# Substitutions in a helical minibinder against a chalcid wasp salivary peptide

The surface this binder covered on its target, a salivary secreted peptide from Chalcidoidea, ran from a hydrophobic N-terminal helix, along a loop, to a group of strands bearing both nonpolar and charged side chains. The binder had 75 residues, arranged as two helices joined by a loop.

Target sequence: MTSQYVFILAVFATLAVTFANNDLIIGDHVAGDRLLQLEHIEKDAAWWGEKGSITRTFEGDTFAKITMVRALDKHDNGHGATAEIIAGGVGHSYVTIKFVSERLRGIDFIVEIYGK

Starting binder: SLLREIYRFLRRMVRERLRRVRERLERIRAHMRARAEAGMENEEVEAYDRAQLAQLEAYEARLIAIIEELERRLQ

Predicted starting complex, target first:
């Protein structure tokens, strides 16, 4: 009886485990895609405290259409920047991403563009 | 019995979690392969993927062990 109760609680505790995830993924891998471009997007925080912003267009390979975009935020504490696709993306040959930081935090992403 | 119904419910939940973990493991392995094939290595991304892979592989093993124990208790 008691050992059954302990086992059941252990299973629930195992199911409650979570893992932090610092990457944002748009789209999905498809058969035959390949990594077209890997870029480091970086902007230092302003000393006076305004939020940072950078907009960047990634053109990958002129002859490939994007299948997936992955943005890894190198900040790890819930105060990371945001990344938002504002043009192009999956099915296009380009993607334009806008990055916006928290105050007194920089922008620090590694962006991977997949396509075929 | 009620206990057996609880075990069947837990088995279903753990099997679903295991399926999702395996999907995530495959995605990480695919990222690592794609970078290697493209020759676009990055030390920081590689370290991040390796750390996630290690954590998820350990968790997968634990889920498998729980499923085996649930199967034993349901016999």
């Amino acid at each position: 009886m008691t050992s059954q109760y302990v086992f059941i609680l252990a299973v629930f505790a195992t199911l409650a485990v979570t893992f932090a995830n610092n990457d944002l993924i748009i789209g999905d891998h498809v058969a035959g895609d390949r990594l077209l471009q890997l870029e480091h997007i970086e902007k230092d925080a302003a000393w006076w405290g305004e939020k940072g912003s950078i907009t960047r267009t990634f053109e990958g390979d002129t002859f490939a259409k994007i299948t997936m975009v992955r943005a890894l935020d190198k900040h790890d504490n819930g105060h990371g920047a945001t990344a938002e696709i504002i043009a192009g993306g999956v099915g296009h040959s380009y993607v334009t991403i806008k990055f916006v930081s928290e105050r007194l935090r920089g922008i620090d992403f590694i962006v991977e563009i997949y396509g075929k | 019995s009620l206990l057996r119904e609880i075990y069947r419910f837990l088995r279903r939940m753990v099997r679903e979690r295991l399926r999702r973990v395996r999907e995530r493991l495959e995605r990480i392995r695919a990222h690592m392969r794609a970078r290697a094939e493209a020759g676009m290595e990055n030390e920081e991304v590689e370290a991040y993927d390796r750390a996630q892979l290690a954590q998820l592989e350990a968790y997968e093993a634990r889920l498998i062990a729980i499923i085996e124990e649930l199967e034993r208790r349901l016999q």

All structures and binding changes here were computed, and none was measured in the lab. Each round altered the parent sequence, meaning the best design up to that point, and only a predicted improvement replaced it.

## Round 1: E44D

The binder with E44D was predicted to outbind the parent sequence. In the second helix, both glutamate and aspartate formed a salt bridge with target K74, while binder Y48 gained packing and a hydrogen bond with target D23. The shorter acid may have let this region settle closer. E44D was carried forward.

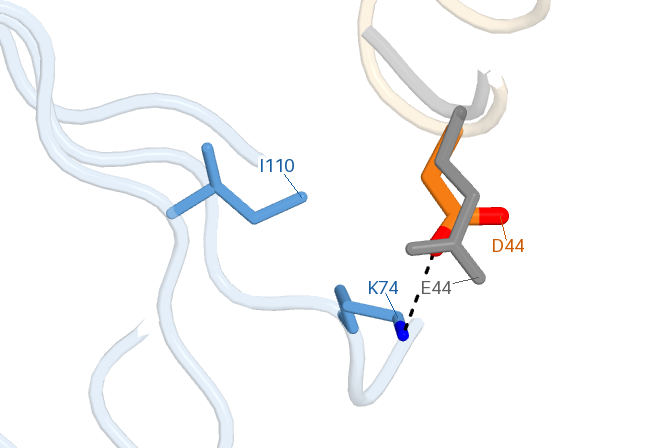
E44D beside target K74 and I110, with the old side chain gray, the new one orange and target residues blue. The close-ups each come from a single predicted structure, whose polar contacts are dashed; a bond that most other predictions lack is treated as absent in the text.

## Round 2: R27M+Q52I+R73M

With R27M+Q52I+R73M, predicted binding weakened. Binder M27 packed against target I25, which arginine had only grazed, I52 remained marginal, and M73 kept the contact with target F7. Elsewhere, binder H31 lost its hydrogen bond to target Y114. The decline could not be assigned to any one substitution.

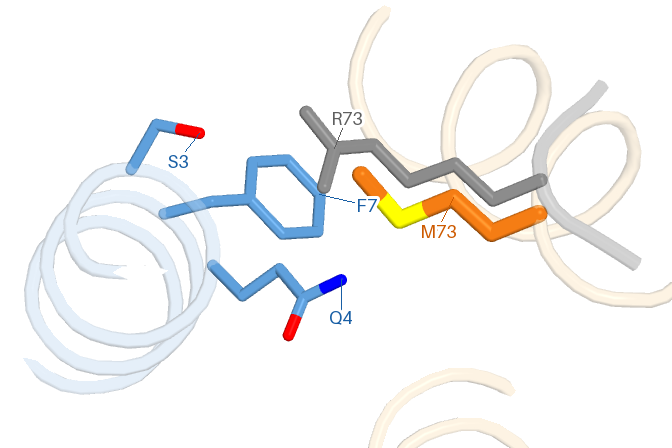
R73M with target S3, Q4 and F7.

## Round 3: Y7M+D44E+L53I

The Y7M+D44E+L53I variant seemed, in the model, to bind less strongly than the parent sequence. In the first helix, binder Y7 had covered target F7 and I8, whereas methionine reached only I8. Position 53 made no lasting contact either way. Losing the ring may have hurt, but D44E also reversed the earlier gain.

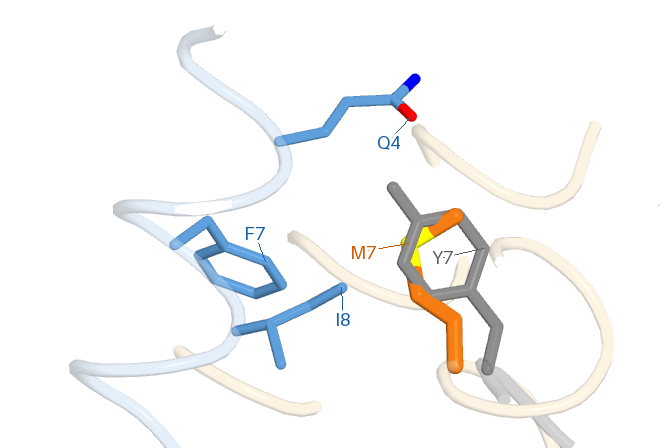
Y7M with target Q4, F7 and I8.

## Round 4: R17E

Introducing R17E into the binder sharply decreased its predicted affinity. This first-helix arginine had packed against target L15 and hydrogen-bonded to its backbone, near the end of the target's helix. Glutamate kept the packing but lost the bond, as expected for a side chain that cannot donate to a backbone carbonyl.

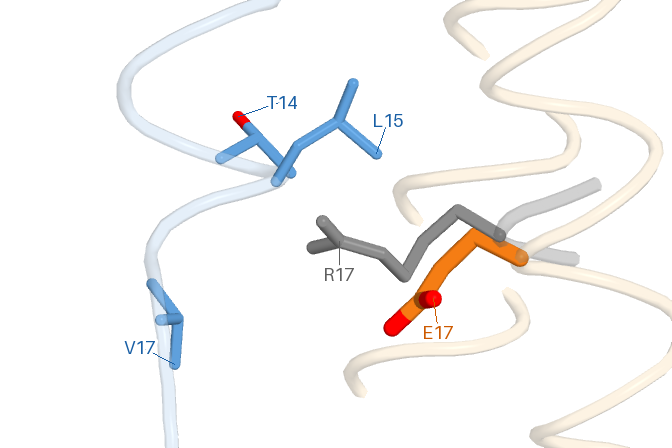
R17E with target T14, L15 and V17.

## Round 5: H31I

The binder with H31I roughly matched the parent sequence in predicted binding. From the first helix, histidine had hydrogen-bonded to target H29 and Y114 and also rested on M68 and R70. Isoleucine touched only M68. That so much could go at no evident cost suggested those hydrogen bonds contributed little overall. The parent sequence kept H31.

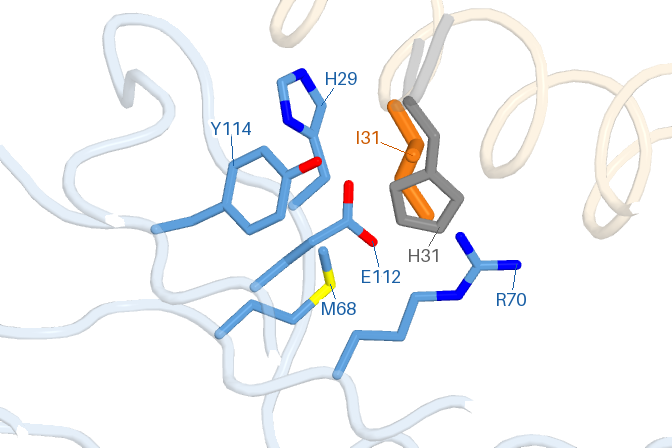
H31I with target H29, M68, R70, E112 and Y114.

## Round 6: M40Y

With M40Y, modelled binding weakened greatly. Methionine in the binder's loop had lain along target L35, L36, Q37 and L38, but tyrosine met only L35. A flexible chain could probably follow this strand in a way that a rigid ring could not.

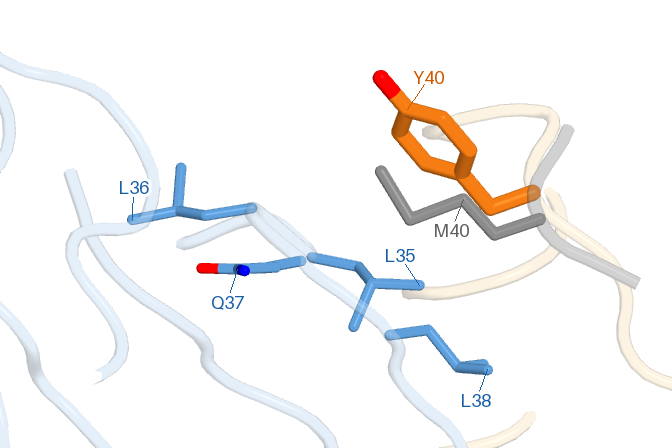
M40Y along target L35, L36, Q37 and L38.

## Round 7: Y59D

The Y59D variant seemed to bind less strongly than the parent sequence in the prediction. Binder Y59, in the second helix, had packed against target T14, V17 and F19 and hydrogen-bonded to the T14 backbone. Aspartate retained only F19, apparently too small and polar to cover this largely nonpolar patch.

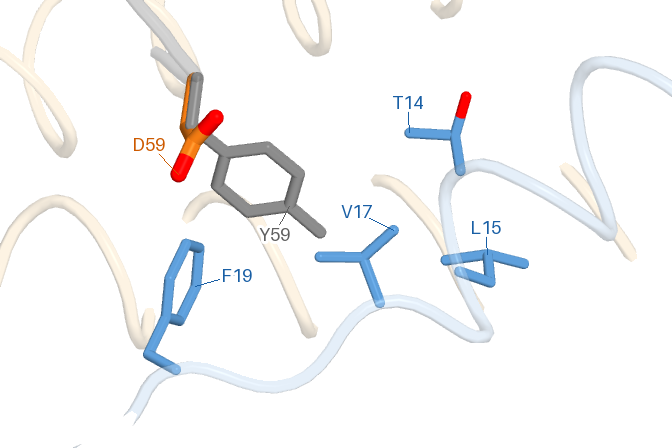
Y59D with target T14, L15, V17 and F19.

## Round 8: Y59K

Introducing Y59K caused a large drop in computed affinity. Lysine merely brushed target V17, T18 and F19, and the bond to T14 disappeared. Farther off, binder H31 lost contact with target Y114. Since both charges had now fared poorly, the missing ring and hydroxyl looked more important than the sign of the charge.

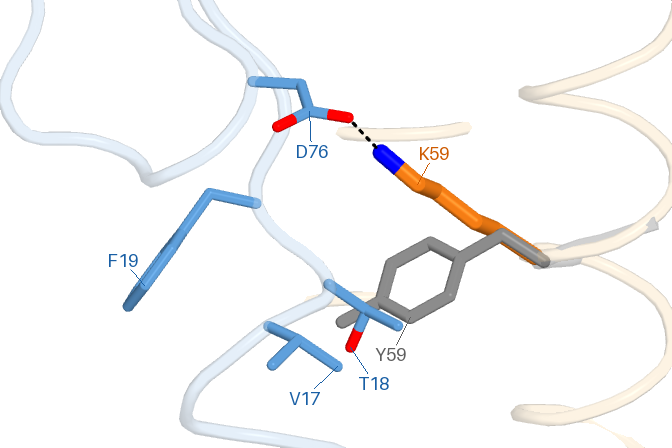
Y59K with target V17, T18, F19 and D76, the old binder superimposed on the new pose.

## Round 9: R17I

The binder with R17I was predicted to underperform the parent sequence by a wide margin. Like glutamate, isoleucine packed against target L15 without bonding to its backbone. A neutral replacement thus did no better than an acidic one, pointing to arginine's reach and hydrogen bond as the likely missing features.

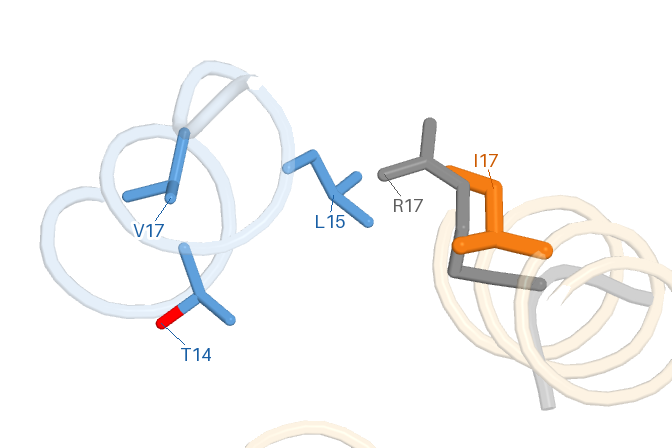
R17I with target T14, L15 and V17.

## Round 10: Y48A

With Y48A, predicted binding weakened. This second-helix tyrosine had hydrogen-bonded to target N21, D23 and the N22 backbone while packing against N22, D23 and L72. Alanine kept only L72. The tyrosine probably helped by linking a polar stretch of the target to the neighboring hydrophobic strand surface.

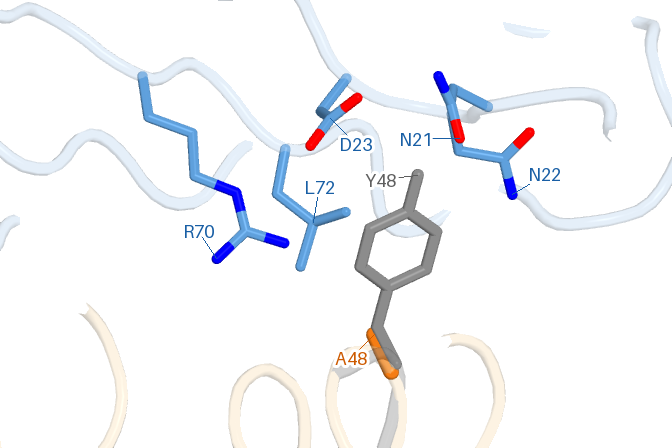
Y48A with target N21, N22, D23, R70 and L72.

## Round 11: Y48R+Q52E+Q55W

In the model, the Y48R+Q52E+Q55W variant seemed to bind far less strongly than the parent sequence. Binder R48 traded tyrosine's hydrogen bonds for a salt bridge with target D23 and a bond to the D73 backbone. Binder E52 reached target F19, and W55 covered V17 as well as F19. These gains came with binder H31 losing its bonds to target H29 and Y114, so the combination may have disturbed the wider fit.

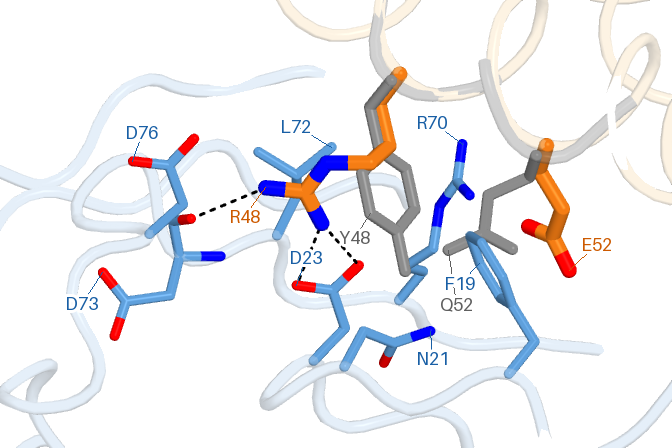
Y48R and Q52E with target F19, N21, D23, R70, L72, D73 and D76.

## Round 12: Y59N

Introducing Y59N greatly decreased the binder's predicted affinity. Asparagine touched only target T18, giving up all of tyrosine's contacts with T14, V17 and F19. It carried no charge, which strengthened the inference that this site needed the size and shape of the aromatic side chain.

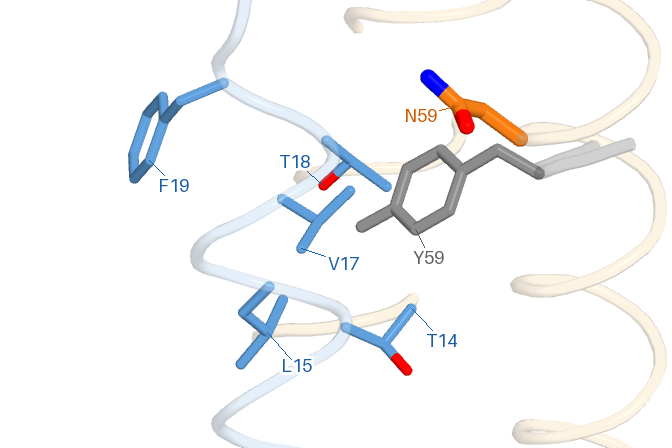
Y59N with target T14, L15, V17, T18 and F19.

## Round 13: H31F

The binder with H31F was computed to outbind the parent sequence. Phenylalanine gave up histidine's hydrogen bonds but still packed against target H29, M68, R70 and Y114, and it added I25. Given isoleucine's even result, broad coverage by a flat nonpolar ring seemed the likeliest benefit. H31F joined E44D in the parent sequence.

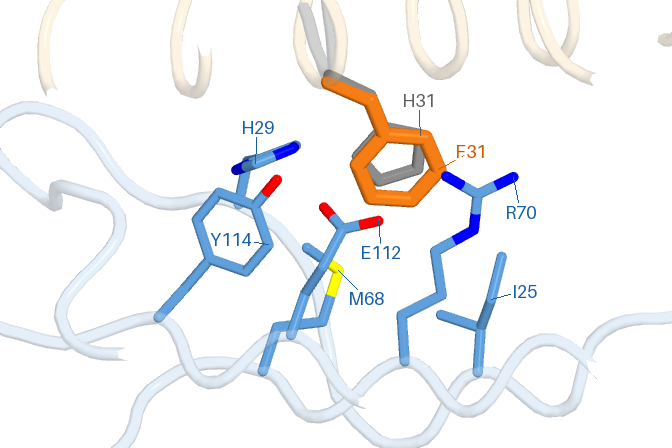
H31F with target I25, H29, M68, R70, E112 and Y114.

## Round 14: Y59E

With Y59E, modelled binding weakened. Like aspartate, glutamate held on to target F19 but lost T14 and V17, and nearby binder L56 lost its own contact with F19. A longer acid evidently still could not stand in for tyrosine.

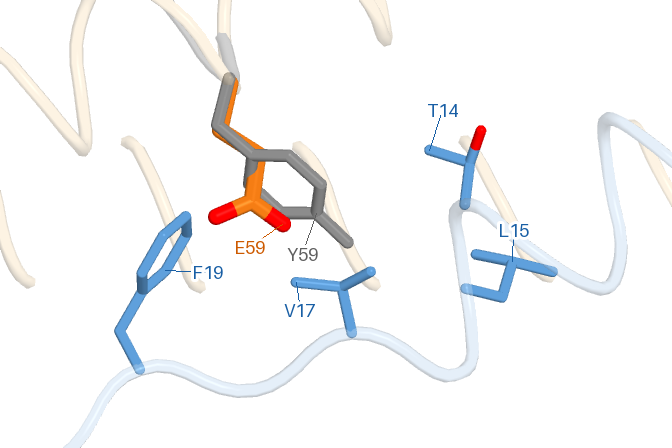
Y59E with target T14, L15, V17 and F19.

## Round 15: M13R+A30F+V45A

The M13R+A30F+V45A variant seemed to bind more strongly than the parent sequence in the prediction. In the first helix, binder F30 extended alanine's contact with target H29 to M68 and Y114, while position 13 still only grazed target L15. In the second helix, A45 loosened valine's packing against target L72 and I110, although binder N42 now reached I110. The added ring was a plausible source of the gain, but it was never tested alone. All three substitutions were carried forward.

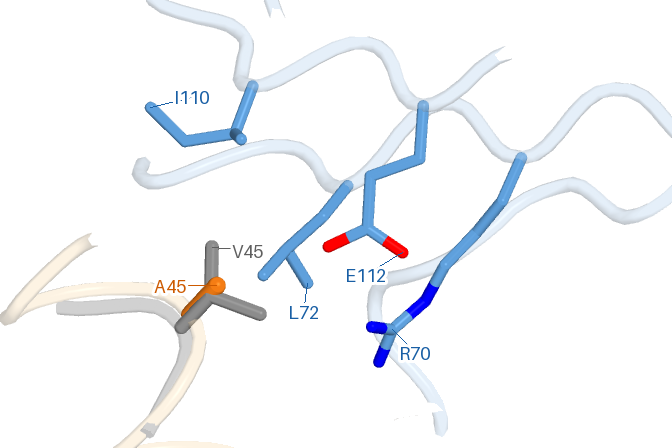
V45A with target R70, L72, I110 and E112.

## Round 16: R62P+I66V+L70F

Introducing R62P+I66V+L70F decreased predicted affinity. Along the binder's second helix, P62 lost arginine's hydrogen bond to target T14, V66 exchanged target V11 and T14 for F7, and F70 added V11 to its F7 contact. Proline also tends to disrupt helices, though its share of the loss could not be separated out.

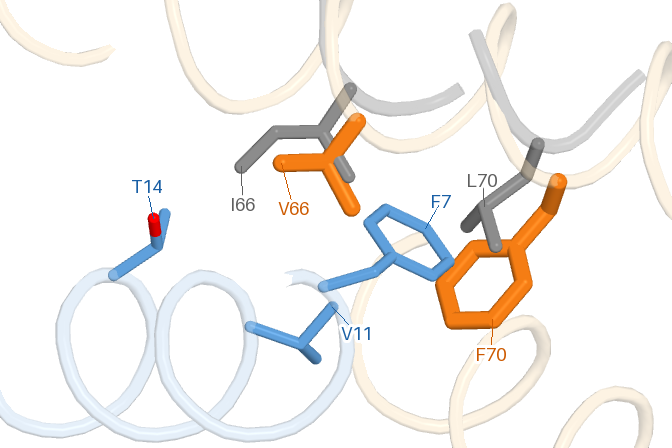
I66V and L70F with target F7, V11 and T14.

## Round 17: R35L+A45F+Q52N

The binder with R35L+A45F+Q52N fell far below the parent sequence in predicted binding. Leucine at binder position 35 lost arginine's salt bridge with target E112 and its packing against L38. Binder F45 spread across target L38, R70, L72, I110 and E112, while N52 made no consistent contact. Binder M40 also lost target L36 and Q37. The missing salt bridge, crowding by the new ring, or both may have been responsible.

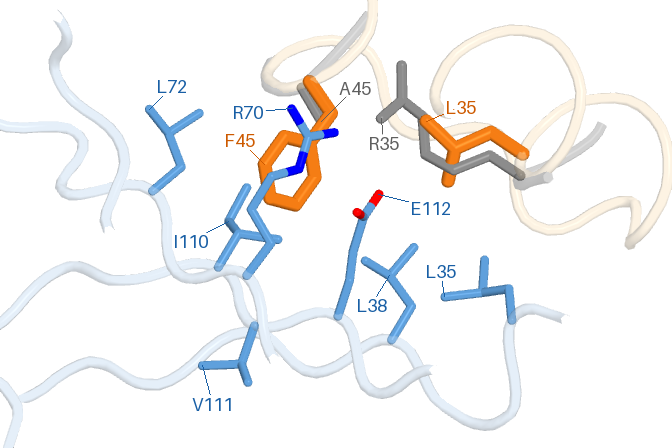
A45F and R35L with target L35, L38, R70, L72, I110, V111 and E112.

## The resulting design

The best design was the one from round 15, carrying M13R+A30F+H31F+E44D+V45A. It was predicted to bind far better than the starting binder, with a confidently modelled interface.

Final binder: SLLREIYRFLRRRVRERLRRVRERLERIRFFMRARAEAGMENEDAEAYDRAQLAQLEAYEARLIAIIEELERRLQ

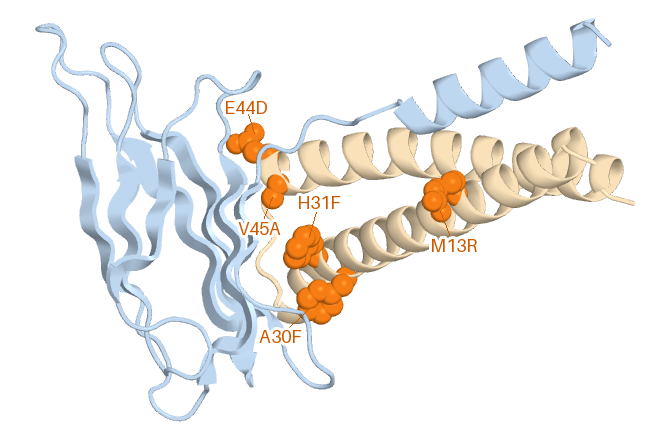
The final complex, with the target pale blue, the binder pale orange and the side chains that differ from the start shown as orange spheres.

## What this target wants from a binder

The predictions most clearly favored keeping four binder residues: R17 to hydrogen-bond to the target L15 backbone, a flexible M40 along target L35 to L38, Y48 between target N21, N22 and L72, and Y59 across target T14, V17 and F19. Every single substitution tried at these positions lowered predicted binding.

Over target M68 and Y114, the predictions favored a nonpolar aromatic ring at binder position 31 and, less certainly, another at 30. They also preferred aspartate to glutamate at position 44, opposite target K74. The best design kept salt bridges from binder R35 to target E112 and from binder D49 to target R70, along with a hydrophobic face against target F7, I8 and V11, though none of these was tested in isolation.

The changes to avoid, on this computed evidence, were charged or small polar residues at 59, loss of the hydrogen-bond donor at 17, tyrosine at 40 and alanine at 48. Proline at 62, and phenylalanine at 45 together with loss of R35, were also suspect, but appeared only in combinations.